# Mutating a minibinder against Treponema nitrogen regulatory protein P-II

The binder covers one face of a helix on nitrogen regulatory protein P-II from Treponema, along with a neighbouring strand and part of a second helix. Small alanine side chains occupy the middle of this face, with charged residues around them.

Target sequence: MFRAEIIANNSVQDDIIEVLEENIPGILYTIQPLAHGRGGNDYKLGSGTWPETNFILVSYIDDEDKDSVRAIIAAVKKRFPDEGIKLFFVRAED

Starting sequence of the 64-residue minibinder: EEIEFVDDDDDEYEVDAVVIEKTGDKYYVFVFFKKSGLEVALAKADNLEDAEELAREIIENFNQ

Folding the sequences together gives this model.
Amino acid sequence: MFRAEIIANNSVQDDIIEVLEENIPGILYTIQPLAHGRGGNDYKLGSGTWPETNFILVSYIDDEDKDSVRAIIAAVKKRFPDEGIKLFFVRAED
Amino acid sequence: EEIEFVDDDDDEYEVDAVVIEKTGDKYYVFVFFKKSGLEVALAKADNLEDAEELAREIIENFNQ
Repeated sequence: MFRAEIIANNSVQDDIIEVLEENIPGILYTIQPLAHGRGGNDYKLGSGTWPETNFILVSYIDDEDKDSVRAIIAAVKKRFPDEGIKLFFVRAED
Repeated sequence: EEIEFVDDDDDEYEVDAVVIEKTGDKYYVFVFFKKSGLEVALAKADNLEDAEELAREIIENFNQ
């Protein structure tokens, strides 16, 4: 099996989830909430006035779904070509 | 166990077509990839006009 890891701006979170669920019915995932950092100029807070944060979606998928997830993210990148969407696979064994 | 990182490469995901299909009361925008033959339901809309707009935007992004 693979752990699929998707890292992107919160602005596309709902879009990514919708496409994943539509194409892989019953897909299970966990979303890590924004990690806030306060370091002068380098970190953004997910509250108050600063604008954006990233999320991390983690899903453990069967080997047969790996190509589907790659295609899904590639399609999302075509829809949002200026968004920084990253996909990583880690091989996992249960 | 060993960790493998697989980044997307652009050549494998060249788009063959963008197709709108009505299923039920929704209009789905599909993207078809040439080499893999995979298809992805990328978006859905409540009416054809919105689906066509989404498809047009996606097609324009391919041509950039």

Every structure and effect described here rests on a computed interface, not on measurement. Each step mutates the binder that is best so far, called the reference.

## 1. E4D/Y13F/E57R

In the starting binder, loop residue Y13 rests on target R70, A71 and A74. E4 grazes target F89 and V90, and helix residue E57 has no lasting contact. With E4D/Y13F/E57R, predicted binding stays about the same, and the reference is kept.

F13 covers the same residues as tyrosine, suggesting that the hydroxyl is dispensable. D4 only brushes the target strand, and R57 finds no partner.

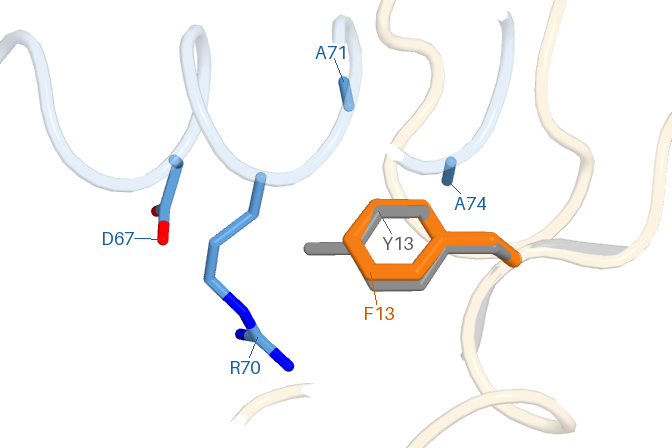
Y13F is shown with the old side chain in gray, the new one in orange and target D67, R70, A71 and A74 in blue. In every panel, a dashed line is a polar contact in that particular model; a bond that most other predictions lack is treated as absent in the text.

## 2. E1T/V40A/F62L

V40, on the binder's third strand, sits against target A71, I72 and A75. Helix residue F62 leans on target K78, while E1 has no regular partner. The E1T/V40A/F62L variant is predicted to bind worse and is dropped.

A40 keeps only I72, while L62 still meets K78. T1 reaches target V90, and binder E4 and V6 gain contacts. Lost cover over the two target alanines may outweigh these gains, although V40A is not tested alone.

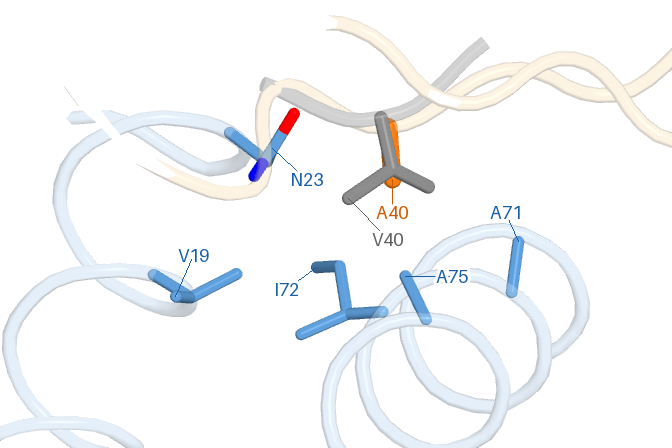
V40A is shown with target V19, N23, A71, I72 and A75.

## 3. Y13F/F62R

Both mutations replace aromatic residues: Y13 over target R70, A71 and A74, and F62 beside target K78. The sequence containing Y13F/F62R is expected to bind more tightly and becomes the reference.

F13 retains the tyrosine's contacts, and R62 forms a backbone hydrogen bond with K78. Binder E4, V6 and L54 gain packing against target F89, L87 and R79, respectively. The neutral result of step 1 hints that F62R matters, but the other mutations in that step prevent a clean separation.

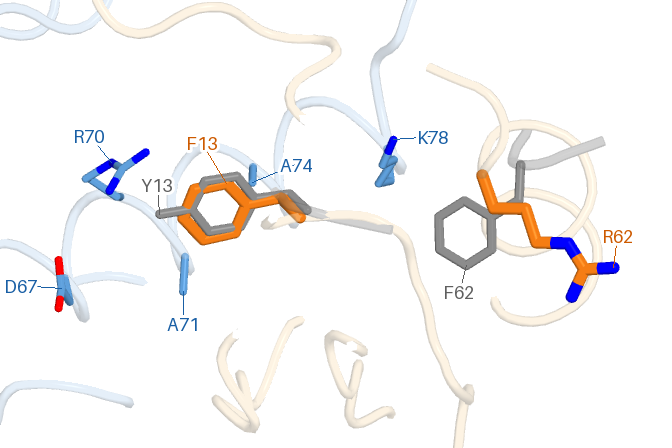
Y13F/F62R is shown with target D67, R70, A71, A74 and K78.

## 4. I3G/E4D/F5D

These N-terminal residues lie along the target strand. I3 contacts target F88, and F5 contacts K86 and F88. E4 pairs its backbone with target F89 and forms a salt bridge with K66. Set against the reference, I3G/E4D/F5D has superior computed binding, and all three mutations are carried forward.

None of the new residues holds a stable contact, and binder V6 loses target F89. The contacts do not explain the gain, but the two hydrophobic side chains appear unnecessary.

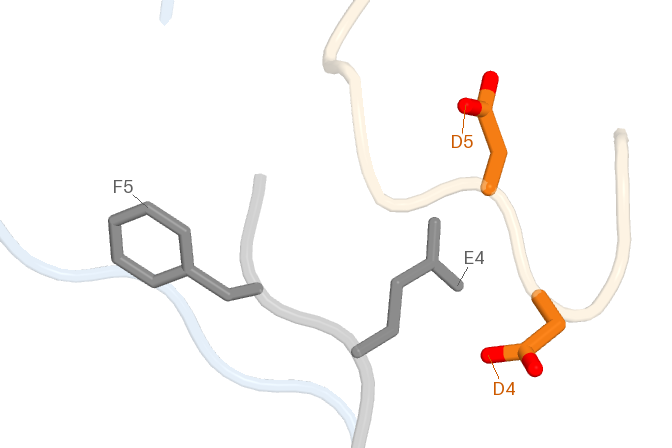
E4D/F5D is shown with the old binder laid onto the new pose and no target residue close enough to draw.

## 5. F13W/L38P/V40L

All three positions face the target helix: F13 at R70, A71 and A74, L38 at D67 and A71, and V40 at A71, I72 and A75. In mutant F13W/L38P/V40L, predicted binding is greatly diminished, so the reference stands.

The variant cannot be placed reliably on the target. Proline removes a backbone hydrogen-bond donor and may distort the third strand, while tryptophan and leucine may crowd a close fit.

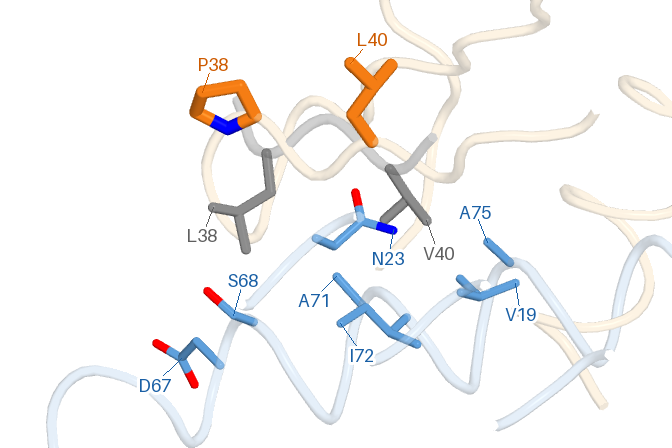
V40L and L38P are laid onto the earlier pose beside target V19, N23, D67, S68, A71, I72 and A75.

## 6. E12N/V40T/R62Y

Loop residue E12 forms a salt bridge with target R70 but also lies near the like charge of D67. V40 covers target A71, I72 and A75, and R62 now only skims K78. If E12N/V40T/R62Y were made, binding would be expected to suffer severely, and the mutations are discarded.

No dependable complex emerges. Threonine resembles valine in shape but would put a hydroxyl into a nonpolar patch, and asparagine cannot keep the salt bridge. Either could contribute, as could R62Y.

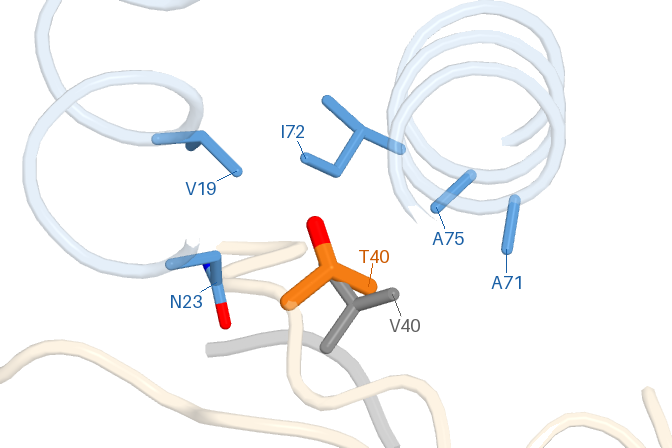
V40T is shown with target V19, N23, A71, I72 and A75.

## 7. F13H/Y28F

F13 lies across target R70, A71 and A74, whereas Y28, on the second strand, makes only glancing contact with target E22. The F13H/Y28F variant is predicted to bind far worse and is not retained.

Its position on the target is uncertain. The smaller, more polar histidine may cover the alanines poorly, though loss of the Y28 hydroxyl could also matter.

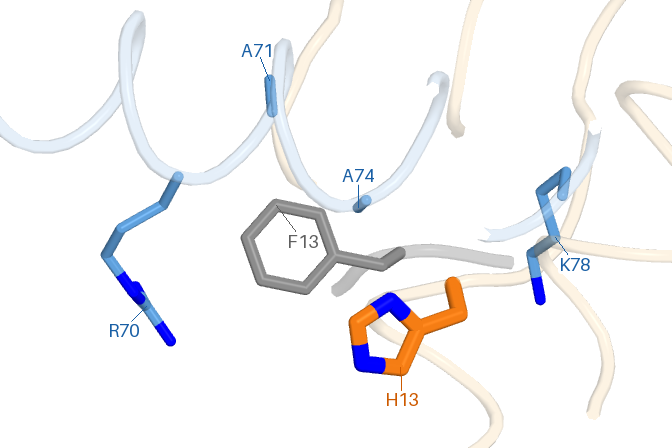
F13H is laid onto the earlier pose beside target R70, A71, A74 and K78.

## 8. V31I/L42G

V31 on the second strand touches target A75, and L42 on the third covers A75 and V76. The sequence containing V31I/L42G is modelled as binding much more loosely, leaving the reference unchanged.

The binder docks differently, with I31 out of regular contact and G42 just reaching target N23. Glycine removes a hydrophobic side chain and favors strands poorly, which plausibly undermines this site. The extra bulk of I31 may share the blame.

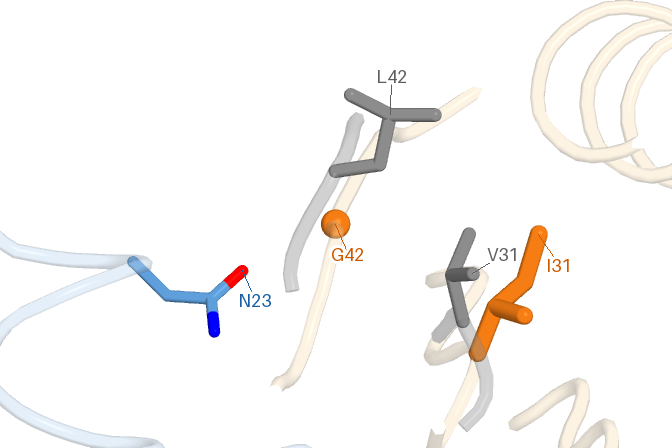
V31I/L42G is shown near target N23, with the old binder laid onto the new pose.

## 9. V15P/V40A

Loop residue V15 rests against target K78, and V40 against A71, I72 and A75. Compared with the reference, V15P/V40A has far inferior predicted binding and is set aside.

There is no trustworthy pose to inspect. As in step 2, alanine may be too short to fill the space at position 40, and proline may also bend the loop away from K78.

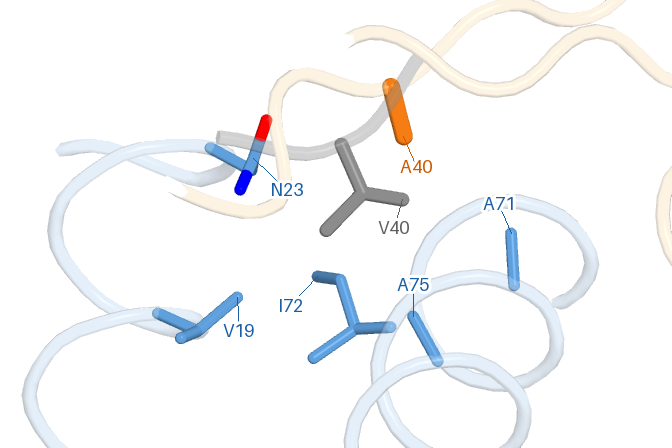
V40A is shown among target V19, N23, A71, I72 and A75.

## 10. D8H/F13Y/V31I

Loop residue D8 lightly touches target R70, F13 covers R70, A71 and A74, and V31 meets A75. For mutant D8H/F13Y/V31I, computed binding is sharply diminished, and the reference stays.

The variant has no well-defined placement. Tyrosine and phenylalanine behave similarly at position 13 in step 1, so suspicion falls more on D8H or V31I, although the surrounding sequence has since changed.

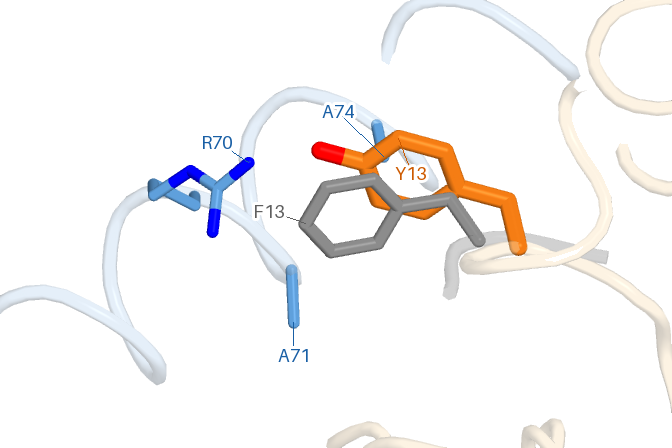
F13Y is laid onto the earlier pose beside target R70, A71 and A74.

## 11. Y28F/L54V

Y28 brushes target E22, and helix residue L54 lies against target R79. Making Y28F/L54V is predicted to compromise binding heavily, so neither mutation is kept.

The complex is too uncertain to assign contacts. Valine is shorter than leucine and less suited to a helix, which could disturb the R79 contact or the binder's fold. Y28F also occurs in step 7, so it cannot be assumed harmless.

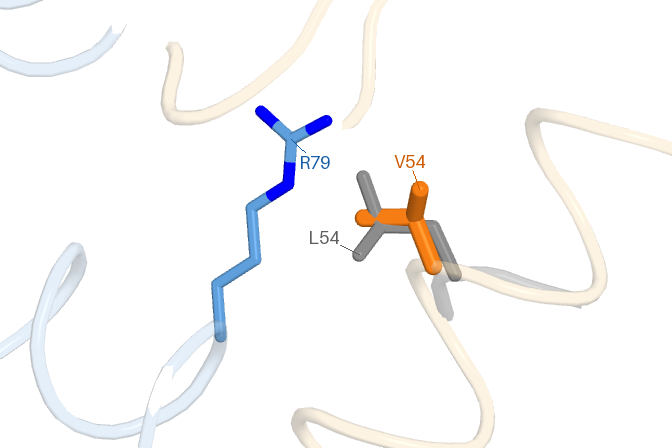
L54V is laid onto the earlier pose beside target R79.

## 12. F33I/L38R/L42Y

F33, on the second strand, spans target A71, A74 and A75. L38 contacts target D67 and A71, and L42 contacts A75 and V76. The F33I/L38R/L42Y variant is expected to bind much worse and is rejected.

The binder adopts another pose, in which R38 forms a salt bridge with target D14, Y42 meets N23 and I33 has no steady partner. Reshaping three nonpolar side chains together probably spoils the match to the helix, and the new salt bridge does not appear to compensate.

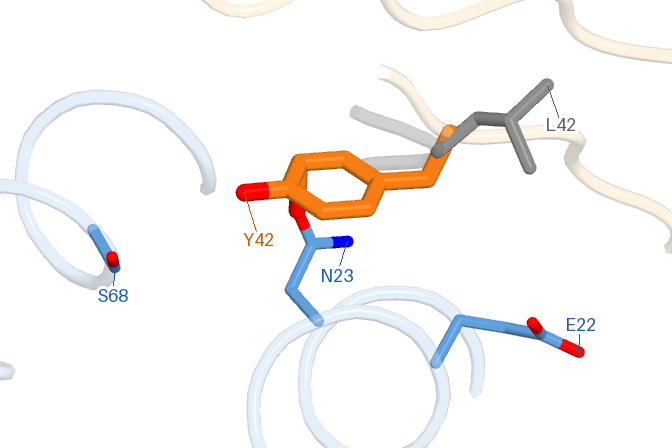
L42Y is shown with target E22, N23 and S68, with the old binder laid onto the new pose.

## 13. E12Y/F33S

E12 pairs with target R70 near D67, and F33 covers target A71, A74 and A75. Against the reference, the modelled binding of E12Y/F33S is far inferior, and the variant is dropped.

The binder shifts, and neither new residue stays in contact. Binder F13, V31 and L38 also lose target R70, A75 and D67, respectively. Together with step 12, this suggests that a broad ring suits the flat alanine patch better than isoleucine or serine, though neither step isolates position 33.

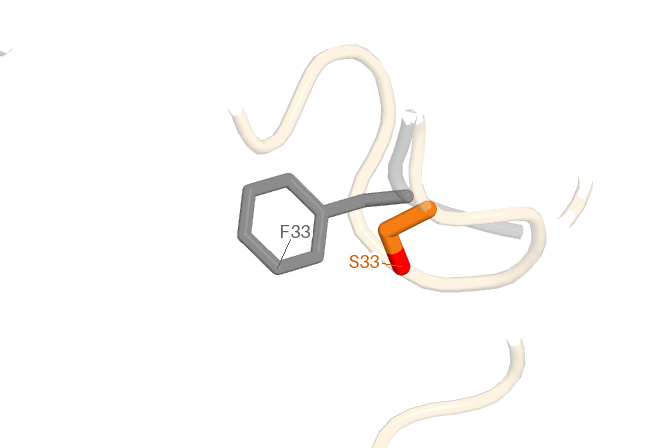
F33S is shown with the old binder laid onto the new pose and no target residue near enough to draw.

## 14. F13W/E39H/L42M

F13 sits on target R70, A71 and A74. On the third strand, E39 grazes target N23 and L42 covers A75 and V76. In mutant F13W/E39H/L42M, predicted binding is strongly diminished, so the reference remains.

No reliable arrangement is found. Tryptophan accompanies a large loss here and in step 5, consistent with limited room at position 13, but the other mutations may contribute.

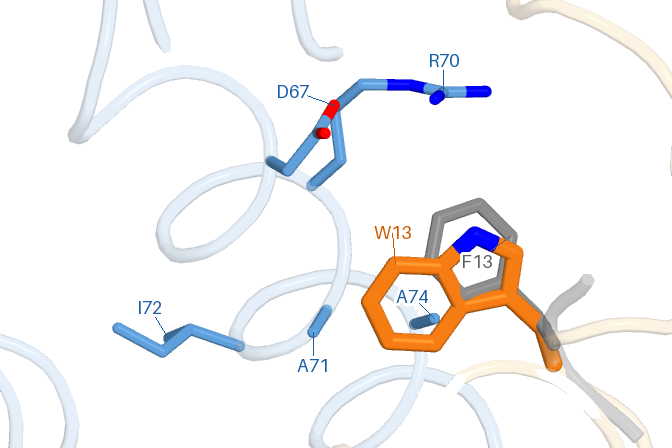
F13W is laid onto the earlier pose beside target D67, R70, A71, I72 and A74.

## 15. E2K/D8A/L38I

E2 has no lasting contact, D8 just reaches target R70, and L38 rests on target D67 and A71. The sequence containing E2K/D8A/L38I is predicted to bind more tightly and becomes the reference.

I38 keeps the leucine's partners, and K2 remains free. A8 settles against target K77 and makes a backbone hydrogen bond with K78. Binder D4 and D5, introduced in step 4, now form salt bridges with target K77 and R70, respectively, and E12 no longer lies close to D67. Binder F13 loses A71, and V31 loses A75. A rearranged loop with better charge pairing may explain the gain, which cannot be assigned to one mutation.

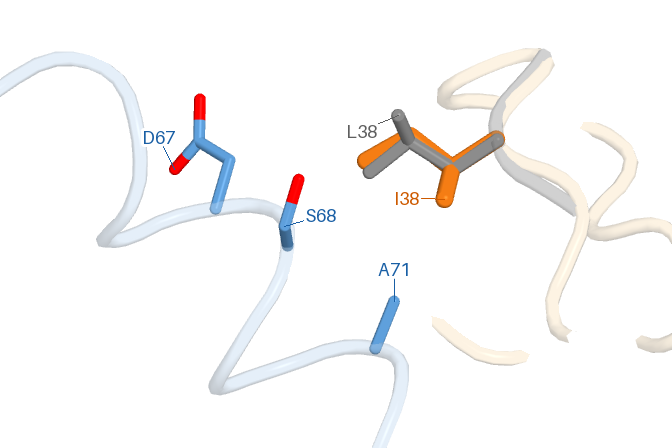
L38I is shown with target D67, S68 and A71.

## 16. E1S/E39R

E1 has no stable partner, and E39 makes only light contact with target N23. If E1S/E39R were made, binding would be expected to improve, and both mutations are kept.

S1 brushes target K86, and R39 still only skims N23. Binder D5 adds packing against target R70, while binder K44 loses a salt bridge with target E18. These small changes do not clearly explain the gain, though reducing the binder's large negative charge may help.

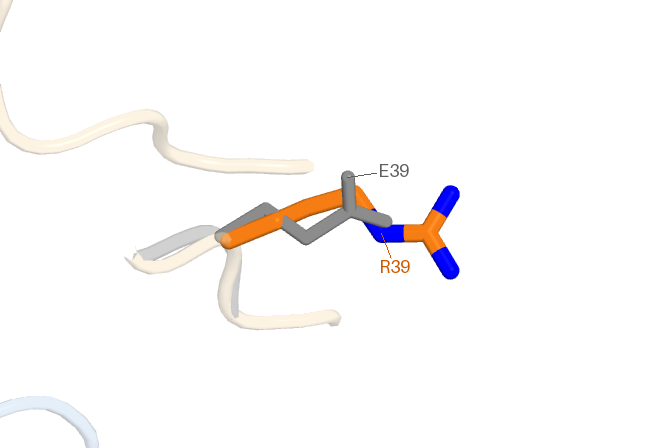
E39R is shown with no target residue close enough to draw.

## The resulting design

The best design is that of step 16, with predicted binding far better than at the start. It carries E1S/E2K/I3G/E4D/F5D/D8A/Y13F/L38I/E39R/F62R.

Final sequence: SKGDDVDADDDEFEVDAVVIEKTGDKYYVFVFFKKSGIRVALAKADNLEDAEELAREIIENRNQ

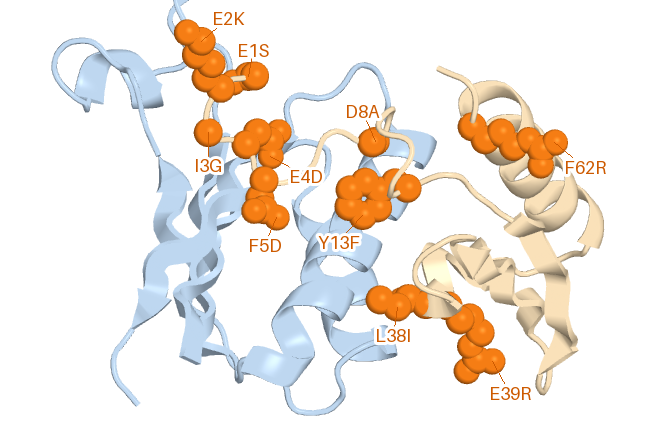
The whole final complex is shown with the target in pale blue, the binder in pale orange and side chains that differ from the start as orange spheres.

## What the target wants from a binder

The predictions favor a closely fitted nonpolar surface over target A71, I72, A74, A75 and V76. The binder supplies it with phenylalanines at 13 and 33, isoleucine or leucine at 38, valine at 40 and leucine at 42. Beside this core, binder V15 lies against target K78, and L54 and I58 against R79, whose long side chains offer nonpolar surface as well as charge.

At the rim, the predictions favor acidic residues that reach the target's basic ones: binder D4 for K77, and D5 and E12 for R70. A small alanine fits at position 8, and hydrogen bonds link binder A41 to target N23 and binder N61 to the K78 backbone. Arginine is accepted at the peripheral positions 39 and 62.

Changes to avoid are shrinking, enlarging or adding polarity to V40, removing the F33 ring, replacing L42, and placing tryptophan or histidine at 13 or proline at 15 or 38. Y28F, V31I and L54V likewise appear only in variants predicted to bind far worse. Because every step combines mutations, these preferences are inferences from the whole series.